# Designing a minibinder against Pristionchus prefoldin subunit 2

This site on prefoldin subunit 2 from Pristionchus mixes two kinds of chemistry. Leucine, valine and phenylalanine side chains form a nonpolar surface across helices and strands, bordered by acids and arginines. A binder has to cover the greasy part while accommodating the charges around it.

Target sequence: MTDTKAADDQKAIVEHFQKLRDEQASVVSEISRVEEEIREFDRVLKLLNELDGDRTCHHLVSDSLVEMKVKEIVPFLTNNHNMLSQLKDSLNENLVVKGKELNAHKEKHNIRFITEKEAMAMRQQQLDVQGKK

Starting binder, 64 residues: SNLIAEIYIRLARLMYYGLSPEEKEIANEMVDELETKDLSEEEMVELMKEKIKEMREVKKRNAQ

Co-folded model of the target and the binder:
């Protein structure tokens, strides 16, 4: 157990922790994209409710713009909205799993959340070592 | 009307999910035109048809 070996082990622990945080951030990003899409469906559905159901509009089905009655478009969009809501629920479950994974790694290796001040100090120290001149 | 234009703008924005970066650039052009030009409903539909065709060509080219 040399000082170099201990430093390498600590580096690996920190790198794995950062990987887990990156994975968590990816799930959060996916949730944000899905929530934005759900909001777009909500906006369109609200606007379509202002129209007579027998009025036609063009709507994208697959890769084709198809003329349909509003009363036919609404159920199609509502189904897509519901599917996105189910996806969002699955992503939230994944986020809980990633959070537990992160906490388990943190507890195993006595990693504590650092303050922003501590992070800035560590970043400055790292830059000083890299830019040793 | 303002309502119809807003509906087509919102429908165009629903297309963004799953587009490649090149396809998104075409979609951005489409939305910009829908938002900034005073287009009739017929003109909006023709614009969207043209842009969807362009996106389809990009998708076909990239699949080769």

All structures and binding effects here are computed, and none has been checked by experiment.

The binder's first helix lies along the target's helical stretch from E37 to L51, while its third helix meets the strands carrying target H58 and L65. Each round mutates the parent, meaning the best design so far. Mutations always refer to the binder.

## Round 1: L3R, R13A, L14Y, E41S

L3R, R13A, L14Y and E41S together are predicted to be strongly deleterious, and the variant cannot be placed reliably. In the parent, binder L3 rests against target L47, E50 and L51, while R13 and L14 meet target E40 and, for L14, F41. Binder E41 forms a salt bridge with target R55. Putting a charge beside leucines and removing an ion pair are both plausible costs.

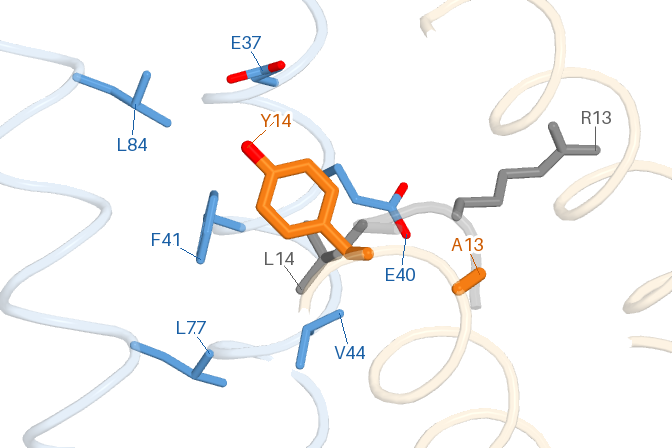
L14Y and R13A near target E37, E40, F41 and V44, with old side chains gray, new ones orange and target residues blue. Here and below, any dashes link polar atoms that lie close in one sampled model; the text goes by what most predictions agree on, which may be fewer bonds.

## Round 2: L3S, V45L, R56G, K59E

With L3S, V45L, R56G and K59E, the modelled interface deteriorates sharply. Binder S3 gives up leucine's contacts, and G56 only grazes target S62 and D63, where arginine donated a hydrogen bond to the D63 backbone. Binder L45 still meets target H58, and E59 gains a hydrogen bond to target S62. The losses at opposite ends of the site apparently outweigh this and some new packing elsewhere.

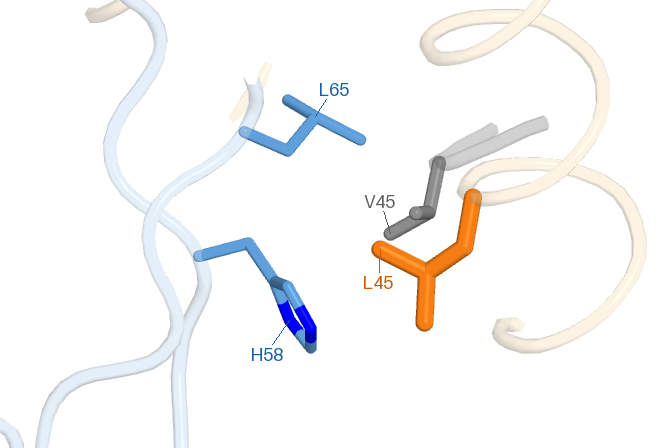
V45L beside target H58 and L65.

## Round 3: K49Y, I52V

The pair K49Y and I52V is predicted to be highly deleterious, leaving no dependable binding geometry. Both original side chains, on the binder's third helix, lie against target L65. Valine shortens the reach and tyrosine replaces a flexible chain with a rigid ring, so either could spoil that fit.

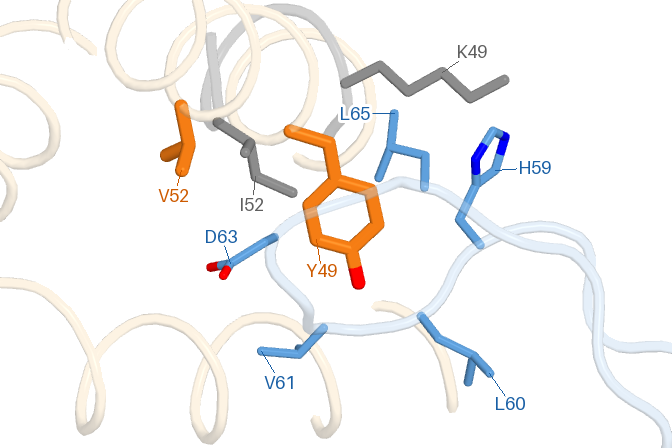
K49Y and I52V near target L60, D63 and L65.

## Round 4: I7L, L11Y, R13I, E41D

Combining I7L, L11Y, R13I and E41D makes the modelled interface deteriorate badly, and its arrangement becomes uncertain. In the parent, binder I7 sits among target L47, L48 and L51, and L11 covers target V44. A different branch point or a bulky phenol may fit poorly there. Aspartate keeps the charge at binder position 41 but may fall short of target R55.

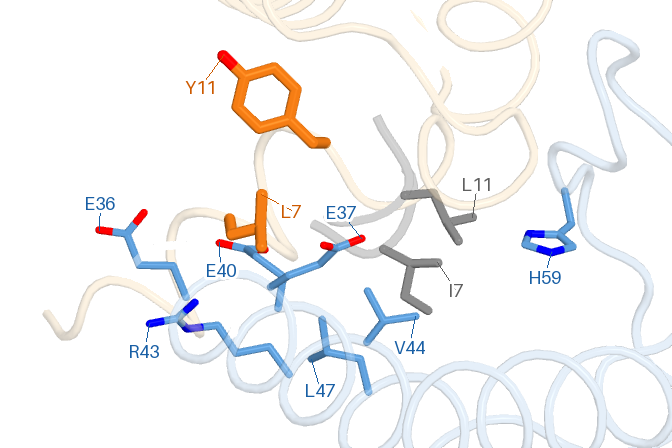
I7L and L11Y overlaid on the parent's pose, near target E40, R43, V44 and L47.

## Round 5: Y8T, Y17R

Y8T with Y17R is predicted to be severely deleterious. Binder R17 keeps its contact with target E37 and adds a salt bridge to it. Binder T8, however, loses tyrosine's packing against target H58 and its hydrogen bond to that residue's backbone. Threonine has a hydroxyl but far less reach, and an exposed ion pair probably cannot compensate.

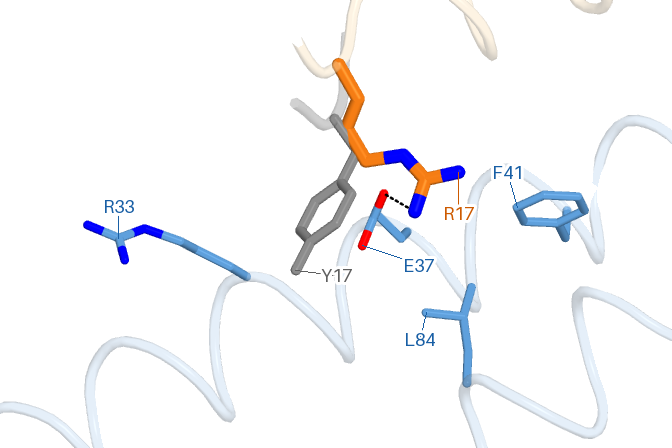
Y17R near target R33, E37 and F41.

## Round 6: L11P, R13Q

After L11P and R13Q, the modelled interface deteriorates. The binder takes a different pose, in which P11 has no lasting target contact and Q13 hydrogen-bonds to target R21, far from its former neighbour E40. Proline lacks the backbone NH that a helix needs and removes leucine's contact with target V44, making it the likelier cause.

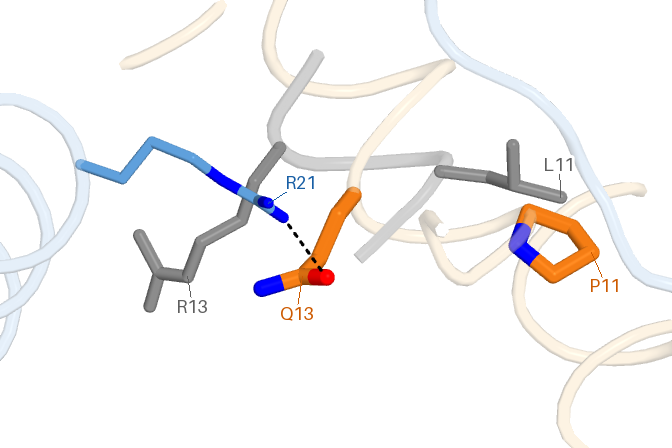
L11P and R13Q with target R21, the parent binder overlaid on the new pose.

## Round 7: L11S, E41Q, V45I, M48I

The set L11S, E41Q, V45I and M48I is predicted to be very deleterious, with no well-defined complex. Serine withdraws nonpolar cover from target V44, and glutamine cannot form the salt bridge to target R55. The isoleucines reshape side chains that faced target H58 and L65, but their own effect is unknown.

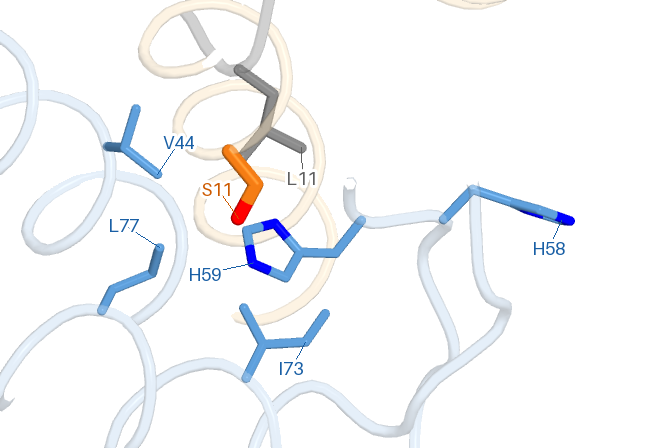
L11S overlaid on the parent's pose, near target V44, H58 and L77.

## Round 8: R10E, E41A

R10E and E41A cause the modelled interface to deteriorate greatly, and no trustworthy pose remains. Binder R10 normally pairs with target E40 and lies along target R43 and V44. Glutamate would relieve the like-charge approach to R43 but create another with E40. Since alanine also removes the pairing with target R55, this variant gives up an ion pair on each contacting helix.

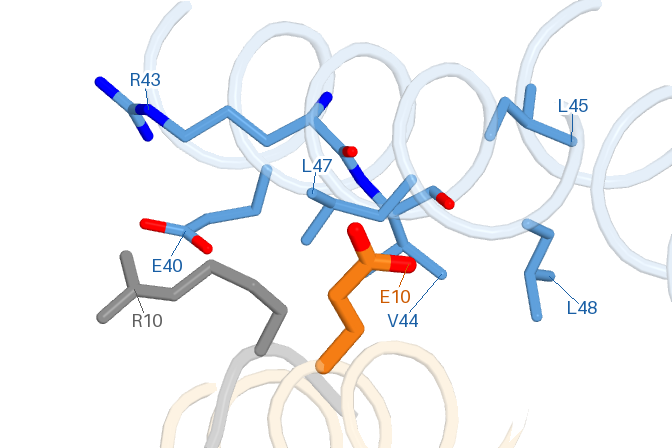
R10E overlaid on the parent's pose, near target E40, R43 and V44.

## Round 9: E6V, R10Y, L14F, R56S

Together, E6V, R10Y, L14F and R56S are predicted to be strongly deleterious, and the binder's placement is unresolved. Valine seems a reasonable neighbour for target L47, but tyrosine cannot replace the charge facing target E40. Phenylalanine may crowd target F41, and serine probably cannot reach the target D63 backbone.

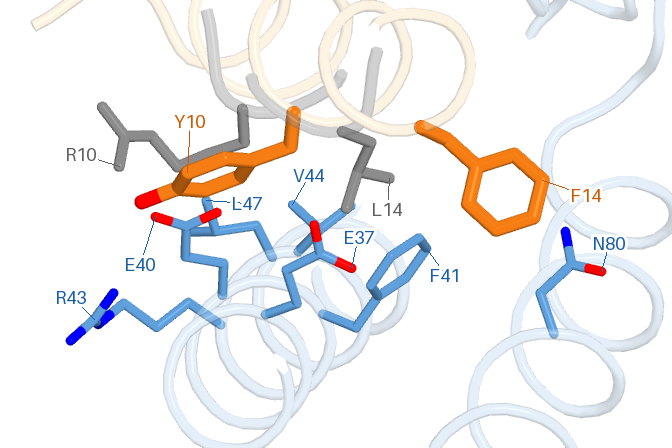
R10Y and L14F near target E40, F41, R43 and V44.

## Round 10: Y8D, R10F, R13Q, I52L

With Y8D, R10F, R13Q and I52L, the modelled interface deteriorates steeply and loses any clear geometry. The binder sheds both the ring against target H58 and the arginines beside target E40. These changes look more disruptive than swapping isoleucine for leucine at target L65, although their effects cannot be separated.

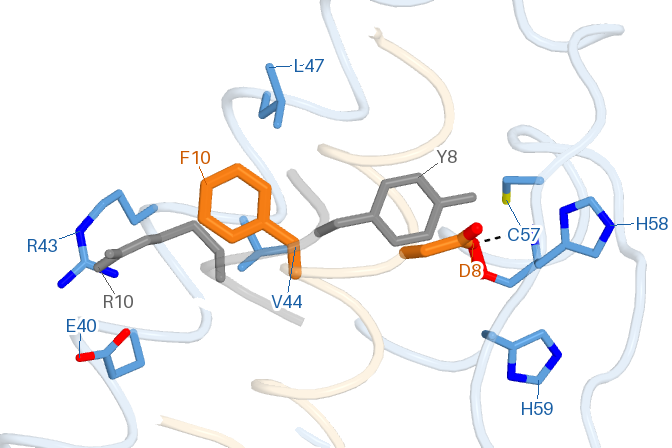
R10F and Y8D near target E40, R43, V44 and H58.

## Round 11: I4L, E6A, Y17F, I52M

I4L, E6A, Y17F and I52M are jointly predicted to be beneficial, and this variant becomes the parent. Where isoleucine met only target L65, binder M52 also reaches L60, D63 and S64. Binder F17 extends from target E37 to E36 and E40, and the unchanged L11 gains target L60 and L77.

Meanwhile, binder L4 merely brushes target R55 and C57, where isoleucine rested against L51 and R55, and A6 retains little contact with target L47. Broader packing by the flexible methionine and the phenyl ring may explain the gain, but no mutation is isolated.

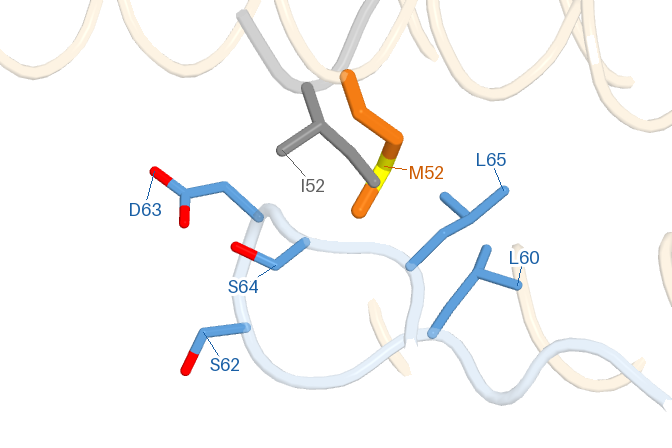
I52M among target L60, D63, S64 and L65.

## Round 12: Y8N, R56F

Adding Y8N and R56F makes the modelled interface deteriorate substantially. Binder N8 hardly reaches target H58 and loses the backbone hydrogen bond. Binder F56 still touches target D63 but cannot supply the hydrogen bond and salt bridge that arginine makes in this parent. Binder L3 also slips off target L47 and E50, and L11 off L60, suggesting that the polar contacts help seat the whole binder.

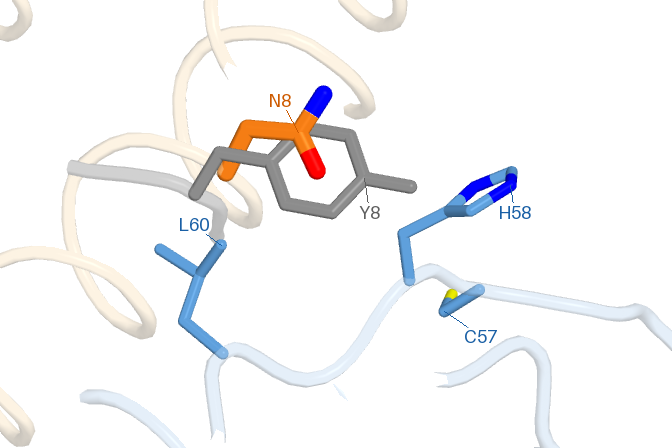
Y8N beside target C57, H58 and L60.

## Round 13: Y8I, R10Q

Y8I plus R10Q is predicted to be highly deleterious, yielding no credible placement. Isoleucine cannot hydrogen-bond through its side chain to the target H58 backbone. Glutamine is polar, but lacks the positive charge that pairs with target E40.

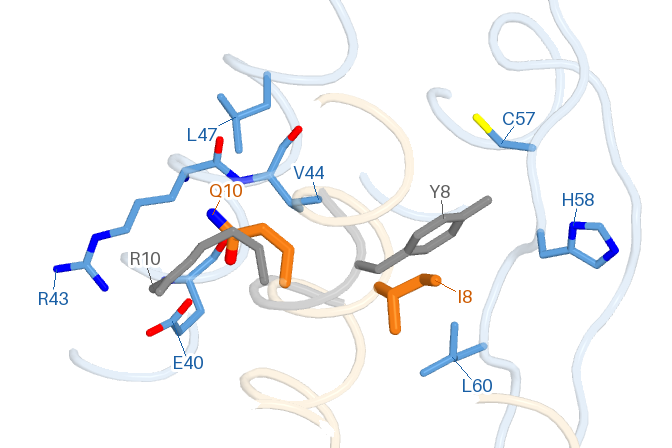
R10Q and Y8I overlaid on the parent's pose, near target E40, R43 and H58.

## Round 14: A6Y, R10Q

The modelled interface deteriorates heavily with A6Y and R10Q, and the pose is again undetermined. Binder Y8 is intact this time, which strengthens the suspicion that losing R10's salt bridge to target E40 is costly. Still, a large ring in place of alanine beside target L47 could do its own damage.

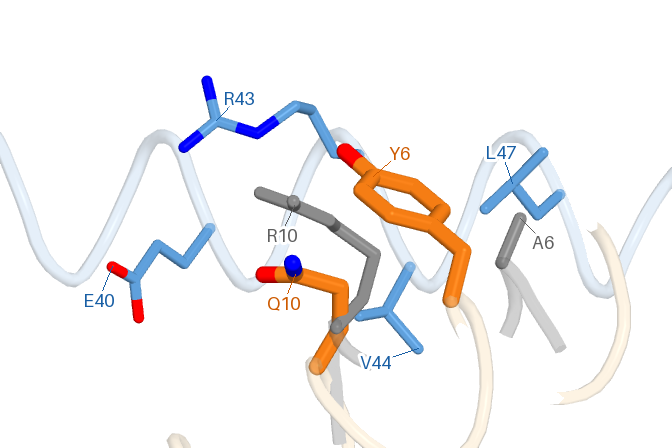
R10Q and A6Y near target E40, R43, V44 and L47.

## Round 15: A6I, Y8V, R10L, L14D

A6I, Y8V, R10L and L14D, all on the binder's first helix, are predicted to be severely deleterious, with no settled position on the target. The side chains that bond to target H58 and E40 both become hydrocarbons. Aspartate also puts a negative charge beside target E40 and F41, where it would face repulsion and poor solvation.

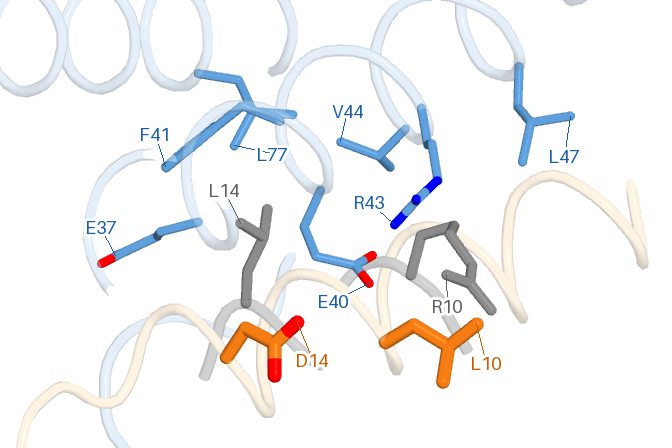
R10L and L14D overlaid on the parent's pose, near target E40, F41 and V44.

## Round 16: R13I, Y16R

With R13I and Y16R, the modelled interface improves, and both mutations pass into the parent. Binder I13 lies against target E40 as arginine did, and position 16 has no persistent target contact before or after, so the contacts do not explain the gain. R13 made no salt bridge here, which may be why its charge is dispensable. The result also suggests that R13I's companions were the problem in round 4.

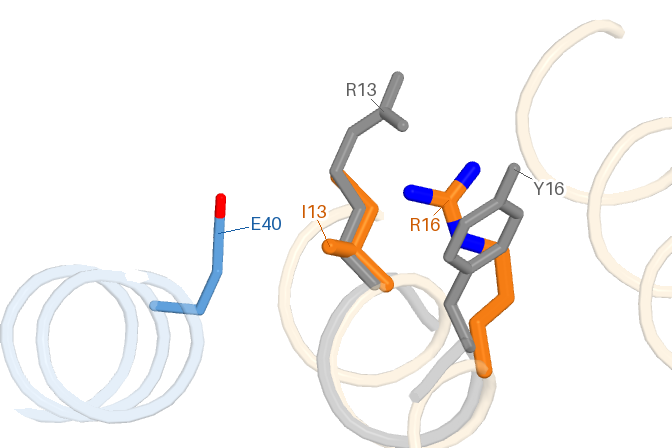
R13I and Y16R with target E40.

## Round 17: A12I, L14I

A12I and L14I are predicted to be beneficial and are carried forward. Binder I12 makes solid contact with target L60, which alanine only skimmed. Binder I14 keeps leucine's partners, target E40 and F41, and F17's contact with E40 reappears. Better nonpolar coverage of L60 is a plausible explanation, though the mutations are only assessed together.

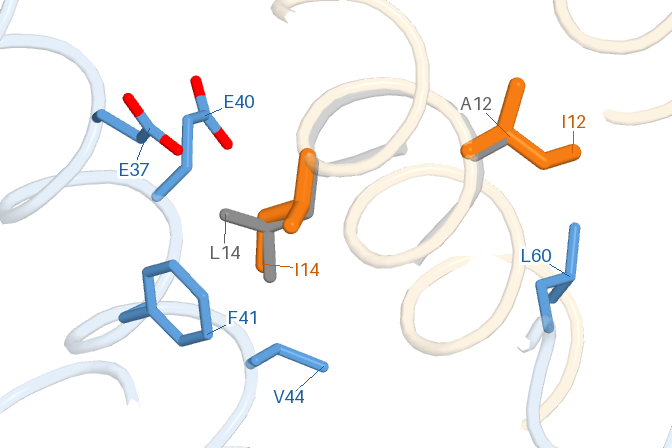
L14I and A12I near target E40, F41, V44 and L60.

## Round 18: L3Y, Y8F, I14L, F17Y

L3Y, Y8F, I14L and F17Y make the modelled interface deteriorate markedly. Binder F8 lies against target C57 and H58 but has no hydroxyl for the backbone hydrogen bond. Binder Y3 loses target L51, Y17 retreats to target E37 alone, and L11 trades target L60 for H59. Positions 14 and 17 simply revert to their starting residues, so a drop this large may owe more to positions 3 and 8.

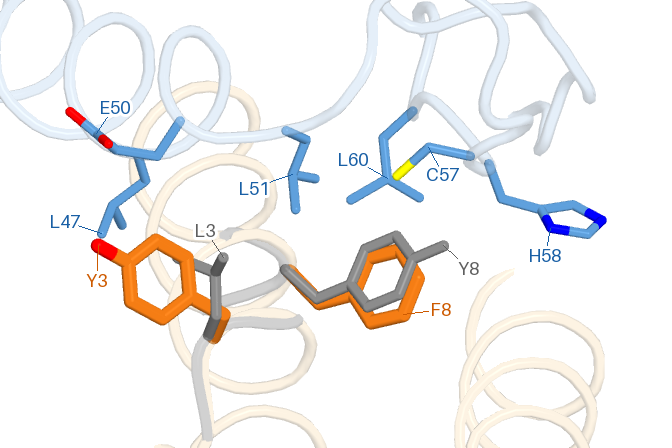
L3Y and Y8F near target L47, E50, L51 and H58.

## The resulting design

The best design comes from round 17 and carries I4L, E6A, A12I, R13I, L14I, Y16R, Y17F and I52M. Its modelled interface is greatly improved over the start and is predicted with confidence.

Final sequence: SNLLAAIYIRLIIIMRFGLSPEEKEIANEMVDELETKDLSEEEMVELMKEKMKEMREVKKRNAQ

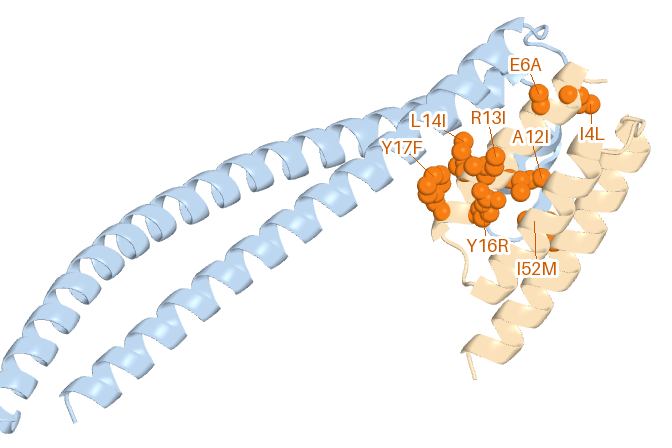
The final complex, with the target pale blue, the binder pale orange and side chains that differ from the start as orange spheres.

## What this target wants

The predictions favor a broad aliphatic face. Binder L3 and I7 cover the patch around target L47 and L51, L11 spans target V44, L60 and L77, and I14 meets target F41. Binder I12, M15 and M52 converge on target L60, while M48 and K49 lie against L65. At the rim, binder I13 and F17 suit the stretch around target E40, probably by contacting the carbon portions of its glutamates.

They also favor keeping specific polar partners: binder Y8 for the target H58 backbone, R10 for target E40, E41 for target R55 and R56 for target D63. Every variant replacing one of these is predicted to be much worse, though each also carries other mutations.

The models argue against shortening or neutralizing those side chains, placing polar residues or large rings at binder positions 3, 11 and 14, and putting proline in the first helix. The predicted gains come with the polar partners intact and, where the contacts offer an explanation, with wider nonpolar packing, especially around target L60.